Fitting a nanobody to a NifU domain

How can a binder cover exposed hydrocarbon without stranding the polar groups beside it? That is the problem at this largely helical site on the NifU N-terminal domain-containing protein of Thiopseudomonas alkaliphila, where leucines and other greasy residues mingle with glutamines, a histidine and acidic side chains.

The target sequence: MGHAMPTPTTINALQLTKHYAAQVRRDKTLTLEPPNSLLRTELQVPDVPGTQLTLEAHIVKGKLQALGYRIRSCSLGQAALGILLQYHQGLTLAQLTQAQQQLTDVLAGTLTDVSQLIWPELALFADAVTLTERHPVALLPFNGLIQLFTQAQTQELSANPSLT

The starting nanobody: QVQLQESGGGLVQAGGSLRLSCAASAAIFRRYPMGWYRQAPGKERAAAAAALLNGDTLAADSVKGRFTISRDNAKNTVYLQMNSLKPEDTAVYYCAALRLSSRYREYWGQGTQVTVSS

Here is the predicted structure of the unmutated complex.
Amino acid sequence: MGHAMPTPTTINALQLTKHYAAQVRRDKTLTLEPPNSLLRTELQVPDVPGTQLTLEAHIVKGKLQALGYRIRSCSLGQAALGILLQYHQGLTLAQLTQAQQQLTDVLAGTLTDVSQLIWPELALFADAVTLTERHPVALLPFNGLIQLFTQAQTQELSANPSLT
Amino acid sequence: QVQLQESGGGLVQAGGSLRLSCAASAAIFRRYPMGWYRQAPGKERAAAAAALLNGDTLAADSVKGRFTISRDNAKNTVYLQMNSLKPEDTAVYYCAALRLSSRYREYWGQGTQVTVSS
């Protein structure tokens, strides 16, 4: 088991993907006191057995404050979560939704202008256009966190009727 | 138009140090990881070091501990500090905006010669 980088002629998308995937190989569990309740979701990809994601989030006034995770997936899912983690502090649902849509478009091969990406690292997934069975794995962390933002909105509206 | 410009190459004795600089256009610098590649005589161009957008760095094993890459975001400049230079470090050194995907354009500087004499 060697840890030395092969003698590459370039630093390429595979090496960058591995770098971001490594950021999330160790699980991270959040501990928060009620009533700042920890939001949690568990997701799978039905057509990719063995892929599992648990996300935990602390969201305050529409901004993500902390993110916990446990992921079992191929490197694309791990790298997607690693990139999301890099941008997680203060993240809003609007920003997350934009990033998720842009990742979807990169994977579909329809967004080809890197300058349009809210997060330039999403361009790494352009090399996965032909791996269509893996696209849901790359999107899983984004879709999971969107679920948590939706839960946070629902809880906020129930606790604060005047916001309607 | 010139988008990446290297400077700082030259002749240095073994054991010495050099600092390479690469000034980049803001459009490239803000959106690409930056890297240094080198091409020794008779060899293929190979990666030496990279500085990612989040500040993390990567280095080839052959230069680990001797070369340090850094970014100055205010000046849109990436540096390669080369210490403990050896004759085998003799090469043309190229600044590059790292290709995030094979589907996107990469950008290269013109190169700067580093010669390490014994």
């Amino acid at each position: 088991m060697g840890h030395a980088m092969p003698t590459p002629t370039t630093i390429n998308a595979l090496q960058l993907t591995k770098h971001y995937a490594a950021q999330v190989r160790r699980d991270k569990t959040l501990t928060l006191e009620p009533p700042n309740s920890l939001l949690r979701t568990e997701l799978q990809v039905p057509d990719v057995p063995g892929t599992q994601l648990t996300l935990e989030a602390h969201i305050v006034k529409g901004k993500l404050q902390a993110l916990g995770y446990r992921i079992r997936s191929c490197s694309l899912g791990q790298a997607a979560l690693g990139i999301l983690l890099q941008y997680h502090q203060g993240l809003t649902l609007a920003q997350l939704t934009q990033a998720q849509q842009q990742l979807t478009d990169v994977l579909a091969g329809t967004l080809t202008d890197v300058s349009q990406l809210i997060w330039p690292e999403l361009a790494l997934f352009a090399d996965a256009v032909t791996l269509t069975e893996r696209h849901p794995v790359a999107l899983l962390p984004f879709n999971g966190l969107i679920q948590l933002f939706t839960q946070a909105q629902t809880q906020e509206l129930s606790a604060n009727p005047s916001l309607t | 138009q010139v988008q990446l410009q290297e400077s700082g190459g030259g002749l240095v004795q073994a054991g010495g140090s050099l600092r390479l600089s690469c000034a980049a256009s803001a459009a490239i610098f803000r959106r690409y990881p930056m890297g240094w590649y080198r091409q020794a005589p008779g060899k293929e161009r190979a990666a030496a070091a990279a500085a990612l957008l989040n500040g993390d760095t990567l280095a080839a094993d052959s230069v680990k501990g001797r070369f340090t890459i850094s970014r100055d975001n205010a000046k849109n400049t990436v540096y390669l500090q080369m210490n403990s230079l050896k004759p085998e470090d003799t090469a043309v050194y190229y600044c590059a905006a790292l290709r995030l995907s094979s589907r996107y354009r990469e950008y290269w500087g013109q190169g700067t010669q580093v010669t390490v004499s014994s």

All structures and binding effects here are computed predictions, not measurements. Numbering runs sequentially along each chain, with no antibody scheme. Each mutant is compared with the parent, the best design up to that point.

What does N54K do in CDR2, where the asparagine lies against the target's Q86 and hydrogen-bonds to it? Predicted affinity is much higher, and this mutant becomes the parent. The lysine gives up that bond but contacts both Q86 and Y87, so its long, flexible chain may suit this surface. Contacts also shift elsewhere, with binder L58 reaching target H19 and binder L100 trading target A123 for P120.

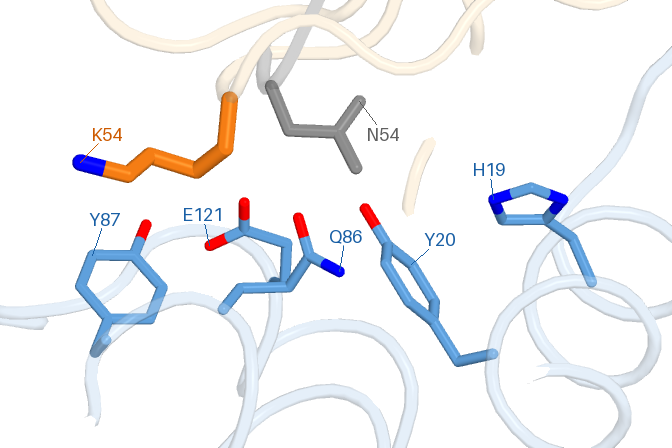
N54K near target H19, Y20, Q86, Y87 and E121, with the old side chain gray, the new one orange and target residues blue. In every panel, a dashed line is a polar contact in that particular model; the text follows the consensus of the predictions, so the two can differ.

How does S101L fare in CDR3, where the serine only grazes target A123, A126 and D127? The modelled interface deteriorates sharply. No reliable binding arrangement emerges, so there are no new contacts to interpret, though leucine may be too bulky here.

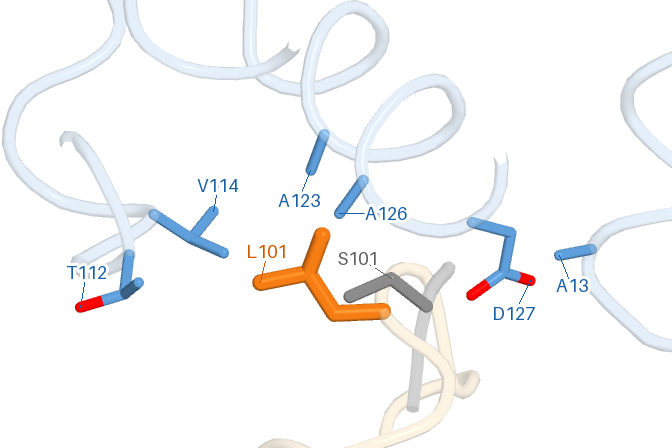
S101L near target A123, A126 and D127.

What about L53T with S102Y? The CDR2 leucine rests on target P120 and E121, while the CDR3 serine hydrogen-bonds to target D127 through both backbone and side chain. The pair is predicted to diminish binding greatly. Threonine gains a hydrogen bond to E121 but leaves P120, and tyrosine leans on D127 without the serine's bonds. Either loss could be responsible.

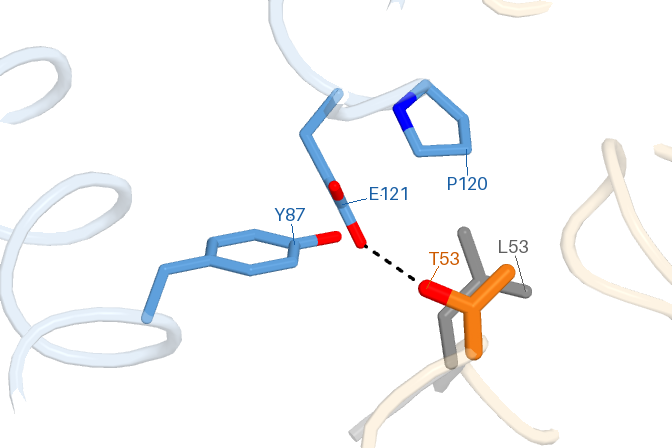
L53T near target Y87, P120 and E121.

What follows from A59L and Y104S? The CDR2 alanine has no lasting target contact, and the CDR3 tyrosine lies against target V114 and A123. This mutant is superior by the score, and both substitutions carry forward. Leucine also stays off the target, while serine just brushes V114. The contacts do not explain the gain, and neither substitution can be credited alone.

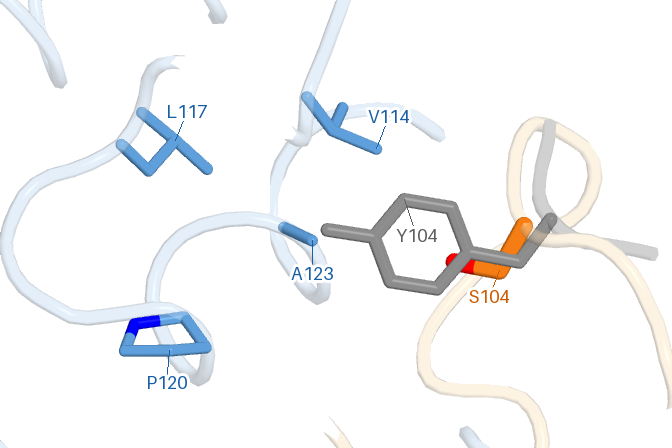
Y104S near target V114, L117, P120 and A123.

How do L53Q and D56E work together in CDR2, replacing the leucine on target P120 and E121 and an aspartate that touches and hydrogen-bonds to target H19? Predicted affinity is far lower. Glutamate keeps the H19 bond, but glutamine only skims Y20, P120 and E121, and binder L52 loses target L16. Reduced nonpolar contact is a plausible cause.

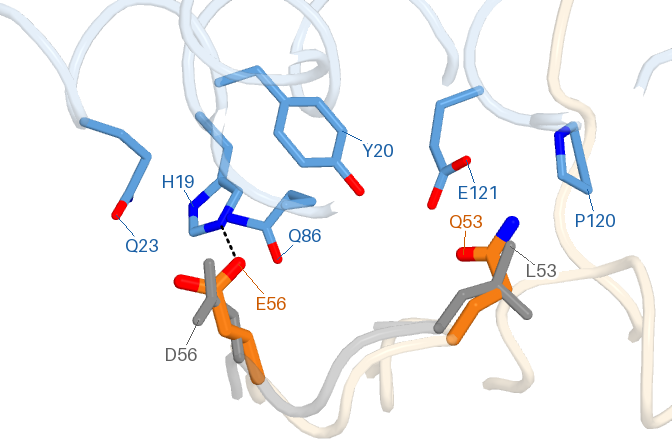
L53Q and D56E near target H19, Y20, P120 and E121.

Does R105K matter, at a CDR3 arginine with no persistent target contact? It is predicted to be tolerated, scoring about the same, and the parent stays. Lysine preserves the charge and likewise finds no partner.

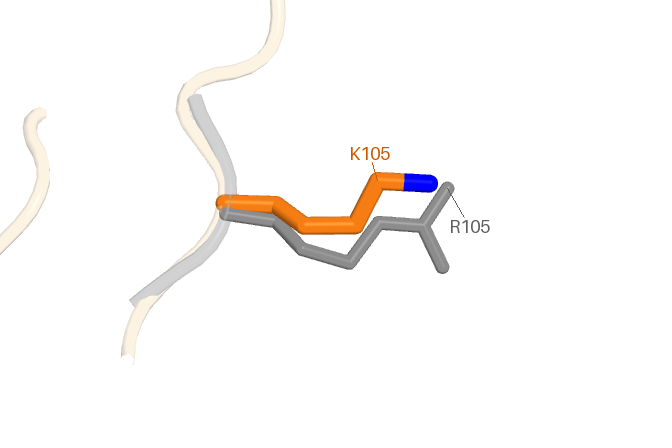
R105K, with no target residue close enough to draw.

What happens with K54N and D56S, replacing the lysine against target Q86 and Y87 and the aspartate at target H19? The combination is predicted to be very damaging. Asparagine recovers its Q86 bond but loses Y87, serine still bonds to H19, and binder L58 slips off that histidine. Undoing the earlier lysine gain probably explains much of this, although the serine may contribute.

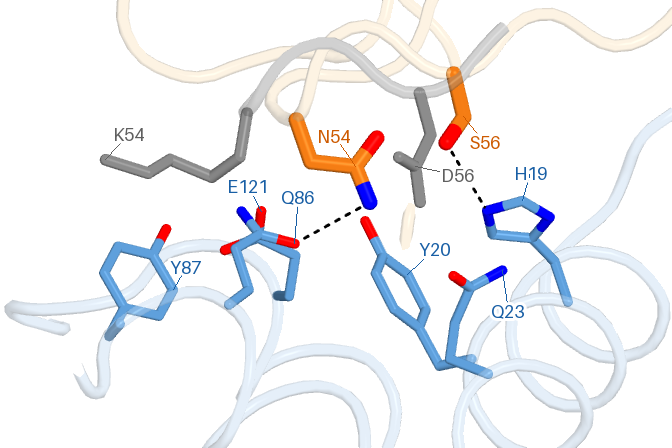
K54N and D56S near target H19, Q86 and Y87.

And D56Q with L58I, where the aspartate bonds to target H19 and the CDR2 leucine touches target I11 and H19? Predicted affinity is essentially unchanged, so the parent is kept. Glutamine touches and hydrogen-bonds to both H19 and Q23, and isoleucine retains the leucine's partners, while binder L52 loses target L16. Position 56 apparently need not be charged.

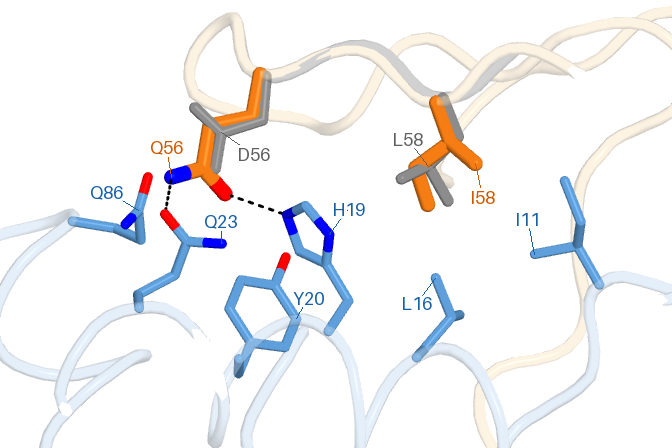
D56Q and L58I near target I11, H19 and Q23.

What comes of L53D plus R99F, changing the leucine on target P120 and E121 and a CDR3 arginine that scarcely reaches target N12, A13 and L16? The mutant is far inferior by the score. The nanobody shifts, with aspartate now at target H19 and Q86 and phenylalanine against L16, P120, E121, A123 and L124. Meanwhile binder R31 loses its hydrogen bonds to the backbone of target V114 and S115. The new aromatic contacts seem not to repay what is displaced.

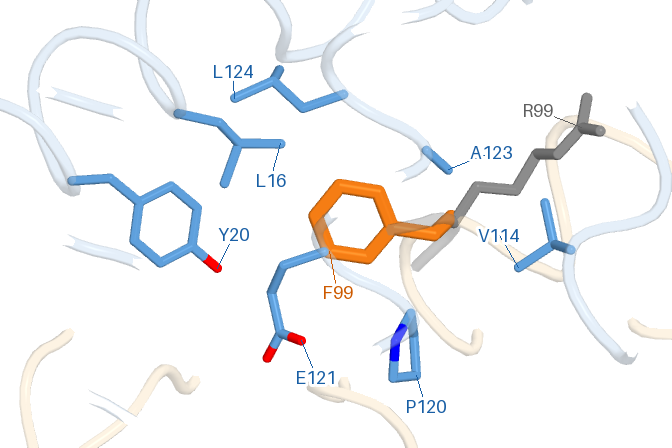
R99F near target L16, P120, E121, A123 and L124, with the old binder laid onto the new pose.

How does K54W compare with the lysine lying against target Q86 and Y87? Predicted affinity is lower. Tryptophan keeps both partners and even adds a hydrogen bond to Y87, so the contacts leave the decline unexplained. Perhaps lysine's flexibility matters, or its positive charge near target E121, which asparagine also lacks.

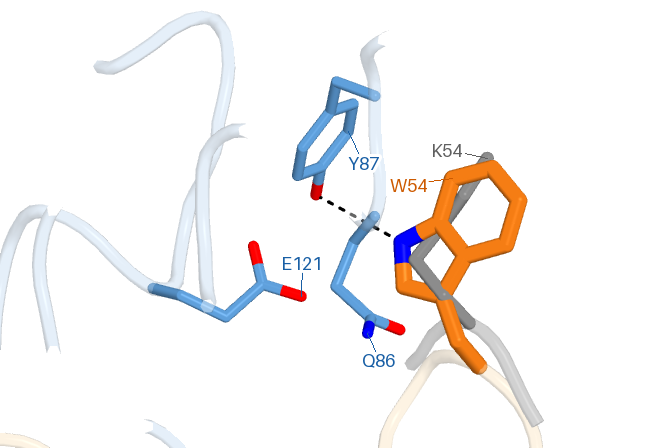
K54W near target Q86, Y87 and E121.

What is the effect of L53P with K54N, altering the neighbors that cover target P120, E121, Q86 and Y87? The modelled interface deteriorates severely. The complex has no dependable pose. Proline may distort the loop, but asparagine has already proved less favorable than lysine, and their effects cannot be separated.

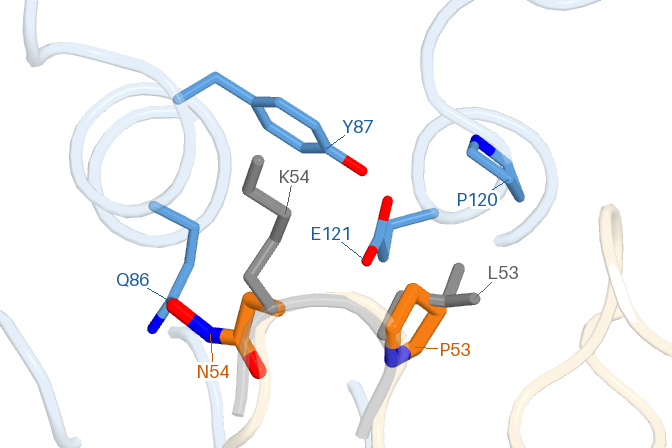
L53P and K54N near target Q86, Y87, P120 and E121.

What do S102H and R103Y do in CDR3, where the serine bonds to target D127 and the arginine touches target A126? They are predicted to boost binding, and both enter the parent. Histidine keeps side-chain bonding to D127 and adds A126, while tyrosine spreads across T112, V114 and A126. Binder D56 also gains a bond to target Q86, and binder S101 settles against target A123. The pair plausibly covers more nonpolar surface while still satisfying the aspartate.

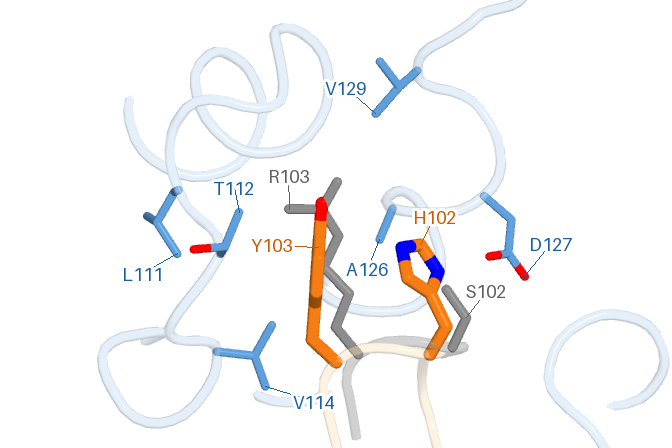
S102H and R103Y near target T112, V114, A126 and D127.

What does L53N do by itself to the leucine's contact with target P120 and E121? It is predicted to diminish binding. Asparagine hardly reaches either residue, and binder D56 loses its bond to target Q86. This lone substitution supports what the paired ones suggest: leucine's hydrocarbon suits the proline ring and the glutamate's carbon chain.

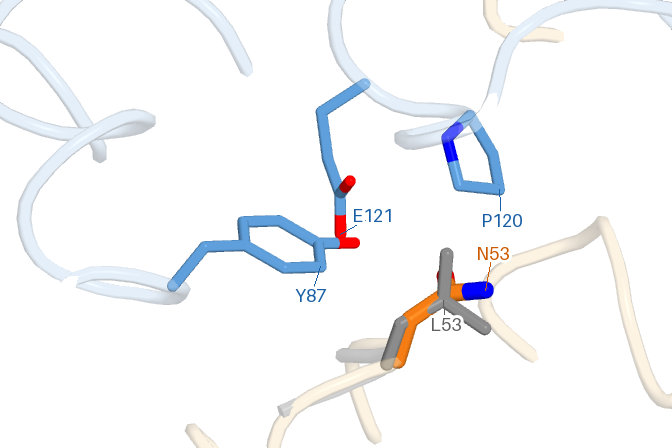
L53N near target Y87, P120 and E121.

How about P33N in CDR1, where the proline makes only glancing contact with target L16? Predicted affinity is much lower. Asparagine's contact is just as faint, but binder L53 loses target E121 and binder D56 loses its bond to target Q86. The proline may act indirectly, holding the loops in shape.

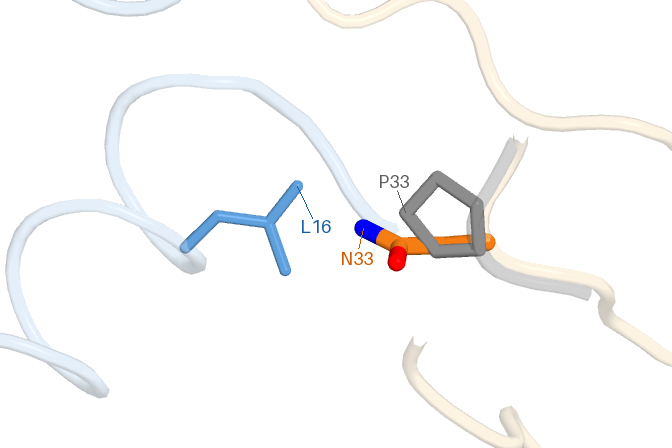
P33N near target L16.

What happens when P33R replaces that proline near target L16, and L52V replaces a CDR2 leucine touching target L16, H19 and Y20? The pair is predicted to be highly damaging. Arginine hydrogen-bonds to target Y87 and forms a salt bridge with E121, but valine has no stable contact and the nanobody moves. Binder A47 and L98 lose target I11, and binder Y103 loses target V114. The new polar links apparently cannot offset the lost packing.

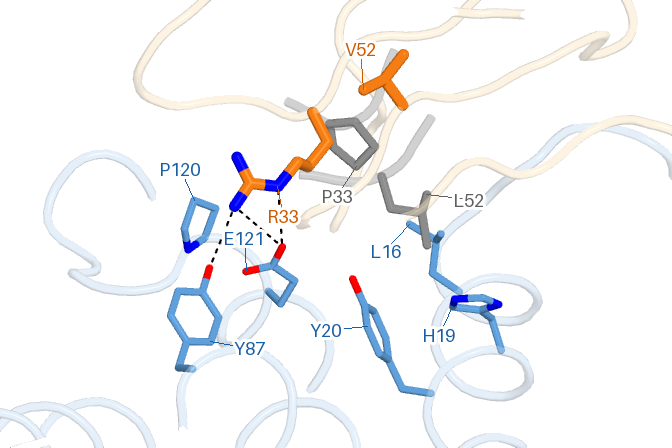
P33R and L52V near target L16, H19, Y20, Y87 and E121.

The best design overall carries N54K, A59L, S102H, R103Y and Y104S. It is far superior to the start by the score, with a confidently modelled interface.

Its sequence: QVQLQESGGGLVQAGGSLRLSCAASAAIFRRYPMGWYRQAPGKERAAAAAALLKGDTLLADSVKGRFTISRDNAKNTVYLQMNSLKPEDTAVYYCAALRLSHYSREYWGQGTQVTVSS

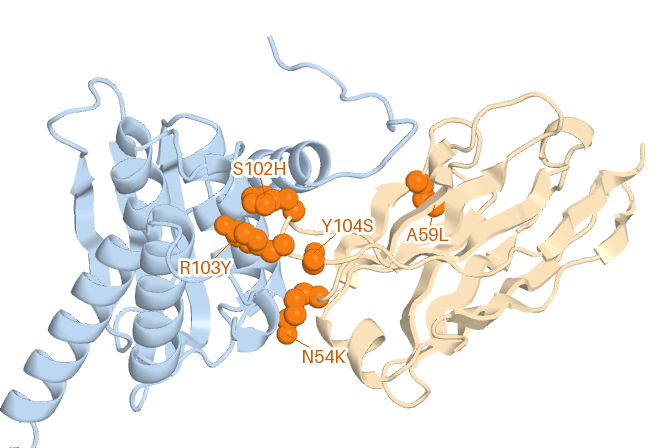
The final complex, target pale blue and binder pale orange, with side chains that differ from the start as orange spheres.

For this target, the predictions favor a nonpolar center in CDR2, with binder L52 against target L16, H19 and Y20, and binder L53 over target P120 and E121. Beside these, they favor lysine at 54 for target Q86 and Y87, and a hydrogen-bonding residue at 56 for target H19. In CDR3, they favor a small residue at 101, followed by histidine and tyrosine as a pair, bonding to target D127 and covering T112, V114 and A126.

The best model also relies on contacts never tested by substitution. Binder R31 bonds to the backbone of target V114, S115 and L117, binder Y37, A47 and L98 gather around target I11, and binder L100 covers target P120 and L124. The predictions argue against replacing the binder's P33, making 53 polar, putting leucine at 101, or adding a hydrogen bond or salt bridge at the expense of existing packing.